The binder covered a small, highly charged patch on an HTH luxR-type domain-containing protein from Actinomycetes. The patch was made of helical segments and adjoining loops, and it presented lysines and arginines alongside a glutamate.

Target sequence: MTALRQGGPDGAQALLTARQTEVVRLAALGLTAKETARRLGISKNTVDEHLSEARRRVGATTKSHLVGWAVASGIVPG

The binder was an antibody Fv with a heavy chain (HC) and a light chain (LC), each numbered sequentially. Residues without a chain label belong to the target.

Starting design: VH: QITLKESGPTLVKPTQTLTLTCTFSGFSLSTTDTDVSWIRQPPGKALEWLASIDKNDFKVYNPSLKSRLTVTKDTSKNQVVLTMTNMDPVDTATYYCARDTGPSFDYWGQGTLVTVSS VL: DIQMTQSPSSLSTSVGDRVTITCRASQDISKNLAWYQQKPGKAPKLLIYDATSLQSGVASRFSGSGSGTDFTFTISSLQPEDVATYFCQQDNMPPLTFGQGTKLEIK

Co-folded model of the target and the binder:
């Protein structure tokens, strides 16, 4: 996965779109997909799509793995 | 054993404000990640979602009724309160509170019928 | 708003029969759909969530299928206690919306 060779917040942020980053940040804060959807004014389907694509881009297999990656990469404050 | 119970007036005059309280037992609003919704059902008609309040006190309202609705949560009393202004006979319905902890609405109160009559 | 169109509106059938109820969403809701049973004077009871997942404590004769816009609810062998109205509900986007219901009766 090409995503794993990038480091630091700027490199990690370049892998994710702005909306994907927002969704991942809210997930790291403990919001469910349903809560995230309501907070951002989008559908739960769209949130799930963002999470799925974010996982694909960073090579994460689970939401927990994606959140852990986001914290470790510095795009979410630790 | 988790229960939800709606309480408030059963008869309201047109133009009055309705206040309903949902009280939770066997479950704490302060310690559990849950959303609470108010849903109503006019006699013989489909359910209509009114409002939700999440664990972080973020509120979402049905846009068709938003100007008339307020939902609040008092975790110290284990209660969620719905206020609906300017009641009209078409608002006659059974009002439910319901819990959502992931799967849709898994626990409902018994409902309280509110009649709005002139 | 996402409209939920449910059919049939009523159904009369015999104990032991297979019952099928359909629900169509006006736009793609993925699998964000629930099915409820409601008996007269009672609150709805959740049967199926996420289109296909059986709620805990619900009999295995109840099942759901579908994704996107077209969903099906099935009772494999109707029992007398299954007389009720059944509703679908989308959980994809506010306002959360319900089907008009299917009233199920025994002949």
């Amino acid at each position: 996965m090409t995503a794993l060779r990038q480091g630091g917040p700027d490199g990690a942020q370049a892998l994710l779109t702005a909306r994907q980053t927002e969704v991942v940040r809210l997930a790291a804060l403990g919001l469910t997909a349903k809560e995230t959807a309501r907070r951002l004014g989008i559908s739960k389907n769209t949130v799930d799509e963002h999470l799925s694509e974010a996982r694909r881009r960073v090579g994460a297999t689970t939401k927990s793995h994606l959140v852990g990656w986001a914290v470790a990469s510095g795009i979410v404050p630790g | 054993q988790i229960t939800l119970k709606e309480s408030g007036p059963t008869l309201v005059k047109p133009t009055q404000t309705l206040t309903l309280t949902c009280t939770f037992s066997g479950f704490s609003l302060s310690t559990t990640d849950t959303d609470v919704s108010w849903i109503r059902q006019p006699p013989g008609k489909a359910l209509e979602w009114l409002a939700s309040i999440d664990k972080n006190d973020f509120k979402v309202y049905n846009p068709s009724l938003k100007s008339r609705l307020t939902v609040t949560k008092d975790t110290s009393k284990n209660q969620v309160v719905l206020t609906m202004t300017n009641m009209d006979p078409v608002d006659t319905a059974t009002y439910y509170c319901a819990r959502d902890t992931g799967p849709s609405f898994d626990y409902w109160g018994q409902g309280t019928l509110v009649t709005v009559s002139s | 708003d996402i409209q939920m169109t449910q059919s049939p509106s009523s159904l009369s059938t015999s104990v032991g029969d297979r019952v099928t109820i359909t629900c169509r969403a006006s736009q793609d809701i993925s699998k964000n759909l629930a099915w409820y049973q409601q008996k007269p004077g009672k609150a709805p009871k959740l049967l199926i969530y996420d289109a296909t997942s059986l709620q805990s404590g619900v009999a295995s004769r109840f099942s759901g299928s579908g994704s996107g816009t077209d969903f099906t609810f099935t009772i494999s062998s109707l029992q007398p206690e299954d007389v009720a109205t059944y509703f679908c509900q989308q959980d994809n986007m506010p306002p959360l919306t319900f089907g008009q219901g299917t009233k199920l009766e025994i002949k």

Every structure and outcome described here was computed, and none was tested in the laboratory.

In the starting design, which served as the first running best, HC Asp100 and LC Asp91 formed salt bridges with Lys34. HC Asp35 paired with Arg38 but lay close to the like charge of Glu35, while HC Lys55 paired with Glu35 and hydrogen-bonded to the Gly30 backbone. HC Val60 and LC Pro94 rested against Arg38, HC Phe58 against Arg39, and LC Met93 against Ser43. LC Asn32 and LC Asn92 supplied hydrogen bonds around Lys44.

The variant HC Asp100Trp + LC Asn32Leu was a far poorer predicted binder than the start. It gave up a salt bridge from CDR-H3 to Lys34 and a hydrogen bond from CDR-L1 to Lys44, and it could not be placed reliably on the target. Large hydrophobic side chains probably made poor neighbors for the two charged lysine tips.

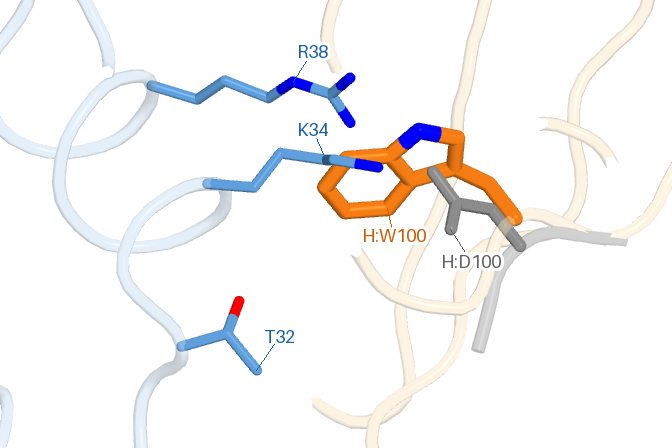
HC Asp100Trp laid onto the earlier pose near Thr32, Lys34 and Arg38, with the old side chain gray, the new one orange and target residues blue. Here and below, any dashes link polar atoms that lie close in one sampled model; only those that persist from model to model count as bonds in the text.

LC Asp28His + LC Asn92Tyr also gave a far poorer predicted binder. LC Asp28 had only grazed Asn45, whereas LC Asn92 in CDR-L3 had hydrogen-bonded to the backbones of Lys44 and Asn45. No dependable pose emerged. A bulky ring may have disturbed that close backbone approach, although the two mutations were not tested separately.

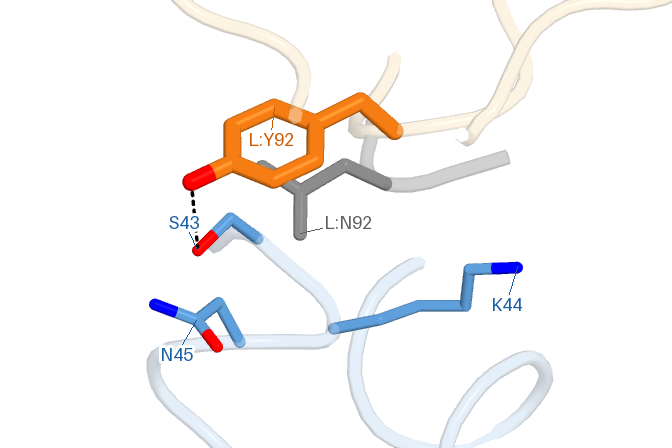
LC Asn92Tyr beside Ser43, Lys44 and Asn45.

With HC Phe58Tyr + LC Leu96Phe, predicted binding was far poorer than that of the running best. HC Phe58 in CDR-H2 had leaned on Arg39, and LC Leu96 in CDR-L3 had just reached Arg38. The larger LC residue might have crowded Arg38, but the variant's placement was too uncertain to show a cause.

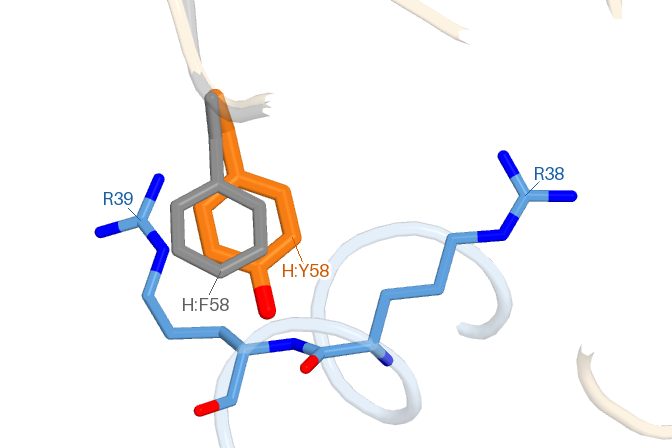
HC Phe58Tyr laid onto the earlier pose, with Arg38 and Arg39.

HC Asp54Ser + HC Phe58Asn made a poorer predicted binder. The aspartate had lightly touched Glu35 and Arg39, and the phenylalanine had offered Arg39 a broad aromatic face. The new contacts could not be established, but two small, neutral residues plausibly left that arginine with less support from CDR-H2.

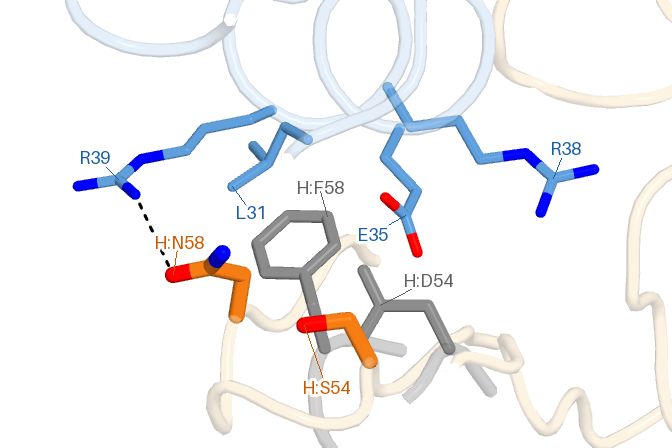
HC Asp54Ser + HC Phe58Asn near Leu31, Glu35, Arg38 and Arg39.

Combining HC Asp35Asn + HC Asp100Trp produced a much poorer predicted binder. The acids in CDR-H1 and CDR-H3 that had paired with Arg38 and Lys34 were both gone, and no trustworthy pose remained. Any relief from repulsion between HC Asp35 and Glu35 was apparently outweighed by the lost link to Arg38, the bulk of tryptophan, or both.

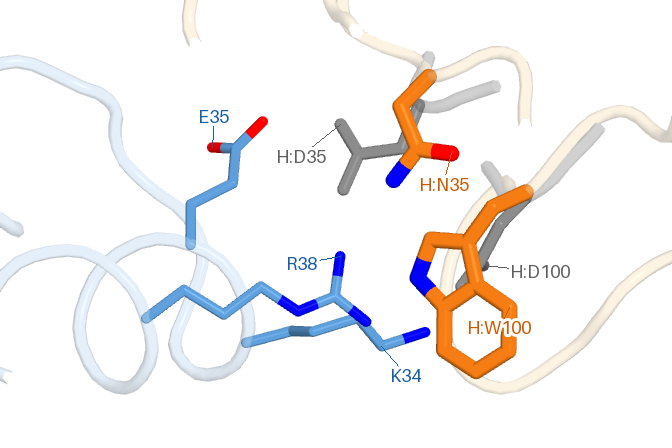
HC Asp35Asn + HC Asp100Trp laid onto the earlier pose, with Lys34, Glu35 and Arg38.

The variant LC Asn32Phe + LC Asp91Tyr was likewise a far poorer predicted binder. Aromatic rings replaced a hydrogen-bond partner of Lys44 and a salt-bridge partner of Lys34, and the binding geometry became uncertain. Covering a lysine's charge without compensating for it is costly, which may explain the result.

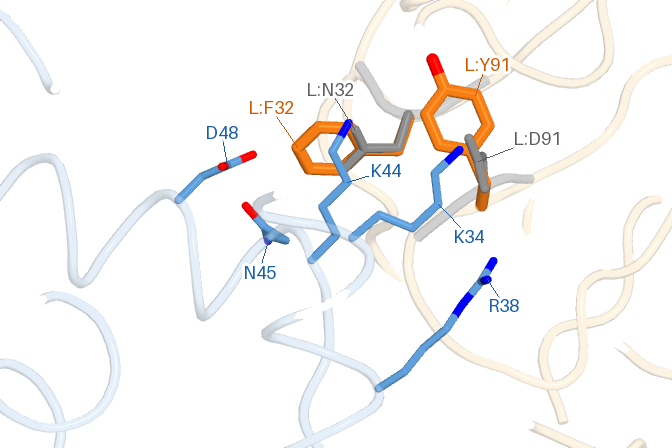
LC Asn32Phe + LC Asp91Tyr laid onto the earlier pose, with Lys34, Arg38, Lys44, Asn45 and Asp48.

LC Asn92Ser + LC Pro94Gln, both in CDR-L3, yielded a poorer predicted binder. The asparagine had held the backbone of Lys44 and Asn45, and the proline had lain against Arg38. The variant found no reliable position. Because proline restricts backbone motion, its loss may have loosened the loop that carried those hydrogen bonds.

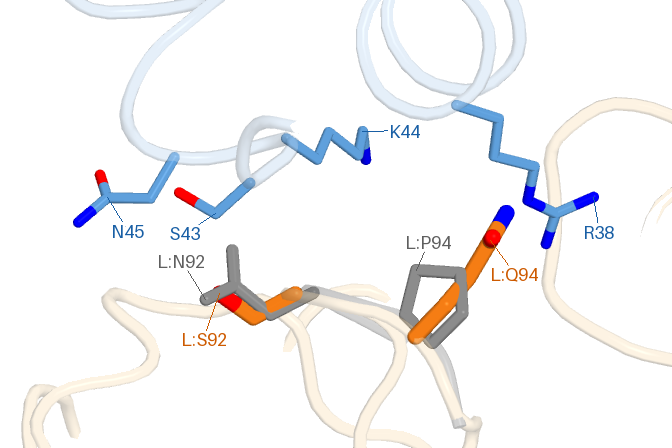
LC Asn92Ser + LC Pro94Gln laid onto the earlier pose, with Arg38, Ser43, Lys44 and Asn45.

HC Ser52Asp + HC Lys55Arg gave a better predicted binder and became the running best. In CDR-H2, serine had scarcely reached Arg38, whereas aspartate formed a salt bridge with it. The new arginine kept the lysine's links to Glu35 and the Gly30 backbone. Elsewhere, HC Asp35 gained a salt bridge to Lys34, and LC Asp91 switched from Lys34 to Lys44. The basic patch thus seemed more fully paired with acids, though neither mutation could be credited alone.

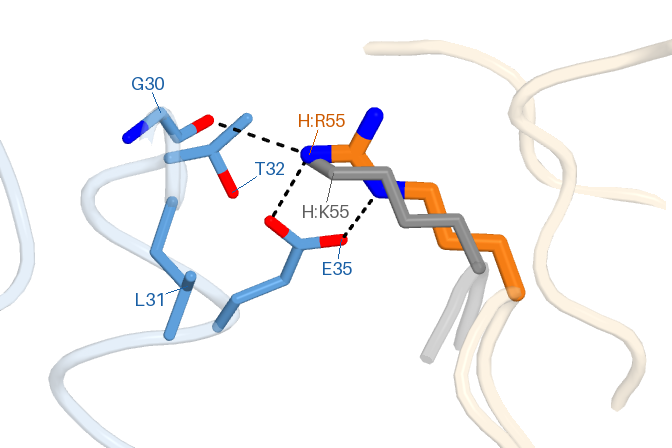
HC Lys55Arg beside Gly30, Leu31, Thr32 and Glu35.

The single mutation HC Asp100Gly made a better predicted binder and was carried forward. It removed a salt bridge to Lys34, and the glycine had no lasting contact of its own. However, the backbone of HC Gly102 now hydrogen-bonded to Lys34, while HC Asp35 gained a salt bridge to Arg38 and no longer sat close to Glu35. With Lys34 already paired to HC Asp35, space or flexibility in CDR-H3 may have been worth more than a second acid.

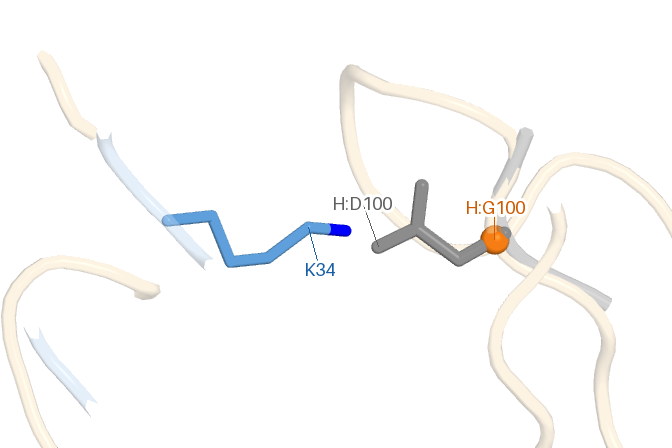
HC Asp100Gly next to Lys34.

With HC Gly102Glu + LC Pro94Val, the design was again a better predicted binder, and it took over as the running best. The glutamate only brushed Thr32, and the backbone hydrogen bond to Lys34 was lost. Valine settled against Arg38, which the proline by then hardly reached. Closer packing or extra negative charge near a basic surface could have helped, but the contacts did not decide between them.

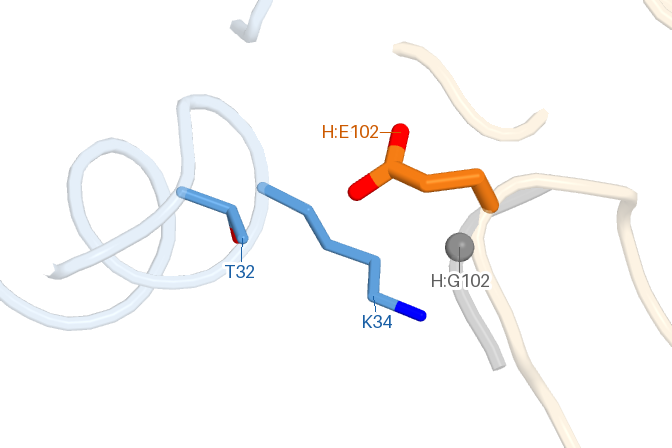
HC Gly102Glu near Thr32 and Lys34.

HC Gly100Ala + LC Val94Ile left predicted binding about the same, so the running best stood. Alanine skimmed Lys34 as glycine had, and isoleucine lay against Arg38 as valine had. Each site seemed to have room for one more carbon.

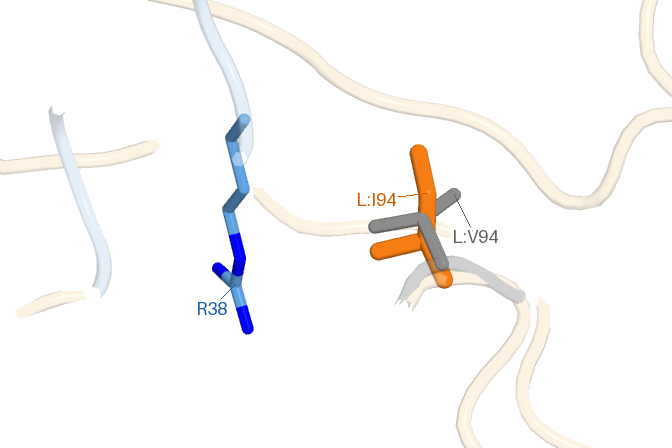
LC Val94Ile beside Arg38.

LC Asp91Gln was a far poorer predicted binder. The neutral amide could not reproduce the salt bridge from CDR-L3 to Lys44, and the pose became unreliable. As a lone mutation, it gave the clearest sign that the modelled interface depended on an acid at this position.

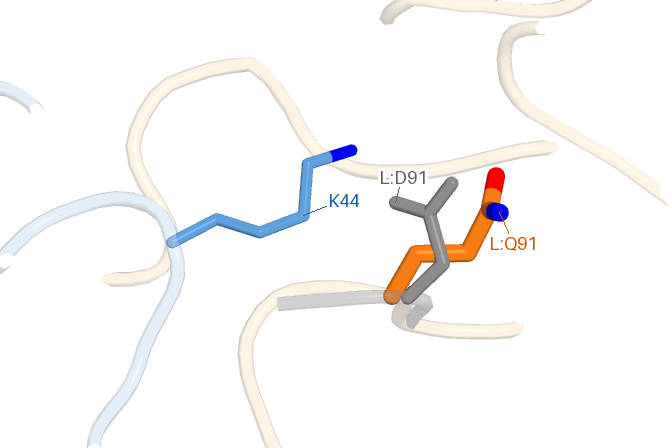
LC Asp91Gln laid onto the earlier pose, with Lys44.

The variant HC Asp35Trp + LC Leu96Trp was a much poorer predicted binder. The HC tryptophan lay across Lys34, Glu35 and Arg38 in place of salt bridges to both basic residues, and the LC tryptophan pressed on Lys34 and Arg38, where leucine had only grazed the arginine. New contacts included a salt bridge from HC Asp54 to Arg38, but LC Asp91 lost its bridge to Lys44, and HC Phe58 and LC Val94 lost their packing against Arg38. Aromatic surface apparently could not replace the charge pairs.

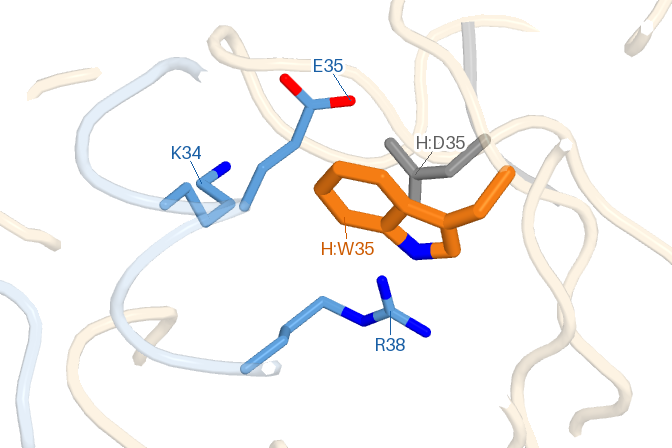
HC Asp35Trp with Lys34, Glu35 and Arg38.

LC Asn92Thr + LC Leu96Gln also made a far poorer predicted binder. Threonine kept both hydrogen bonds to the target backbone and added another to Asn45, while glutamine, like leucine, made only glancing contact. The binder shifted, however, and the salt bridge between LC Asp91 and Lys44 broke. That loss probably outweighed the added hydrogen bond.

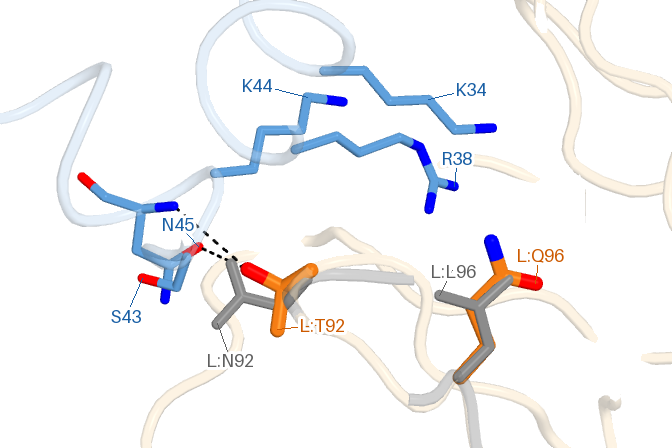
LC Asn92Thr + LC Leu96Gln with Lys34, Arg38, Ser43, Lys44 and Asn45.

HC Phe58Tyr + HC Thr101Tyr gave a predicted binder comparable to the running best and was not kept. HC Tyr58 covered Arg38 and Arg39 just as phenylalanine had. HC Tyr101 rested on Thr32 and made a backbone hydrogen bond to Lys34, which threonine had only skimmed, yet these contacts brought no net gain. The tolerance of HC Tyr58 here suggested that LC Leu96Phe had been the trouble in the earlier pairing, although the backgrounds differed.

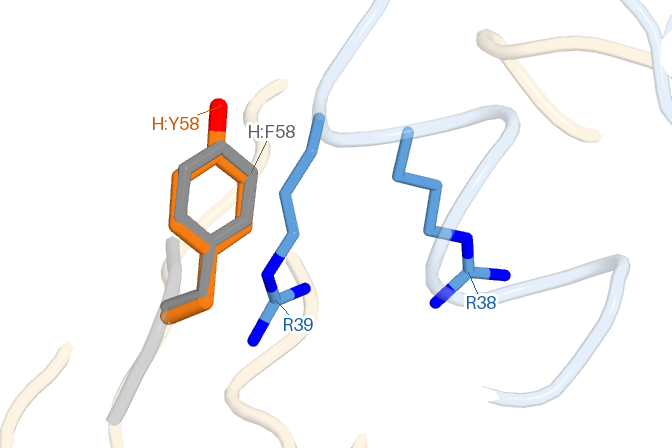
HC Phe58Tyr beside Arg38 and Arg39.

The best design overall carried HC Ser52Asp + HC Lys55Arg + HC Asp100Gly + HC Gly102Glu + LC Pro94Val. It was a far better predicted binder than the start, with an interface modelled at moderate confidence.

Final design: VH: QITLKESGPTLVKPTQTLTLTCTFSGFSLSTTDTDVSWIRQPPGKALEWLADIDRNDFKVYNPSLKSRLTVTKDTSKNQVVLTMTNMDPVDTATYYCARGTEPSFDYWGQGTLVTVSS VL: DIQMTQSPSSLSTSVGDRVTITCRASQDISKNLAWYQQKPGKAPKLLIYDATSLQSGVASRFSGSGSGTDFTFTISSLQPEDVATYFCQQDNMVPLTFGQGTKLEIK

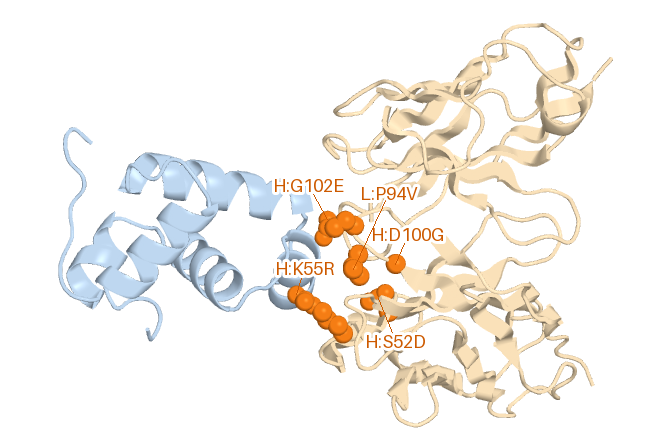
The final complex, with the target pale blue, the binder pale orange and the side chains that differ from the start as orange spheres.

The predictions favored a binder that met the target's basic residues with well-placed acids: HC Asp35 for Lys34 and Arg38, HC Asp52 for Arg38, HC Asp54 for Arg39, and LC Asp91 for Lys44. A basic residue at HC position 55 answered Glu35. Around these pairs, they favored an aromatic ring at HC position 58, branched aliphatic side chains at HC position 60 and LC position 94 against Arg38, a very small residue at HC position 100, and the asparagines at LC positions 32 and 92 for hydrogen bonds around Lys44. The changes to avoid, mostly seen in paired mutations, were neutralizing HC Asp35 or LC Asp91, replacing LC Leu96, and putting bulky rings in place of the polar partners of the two lysines.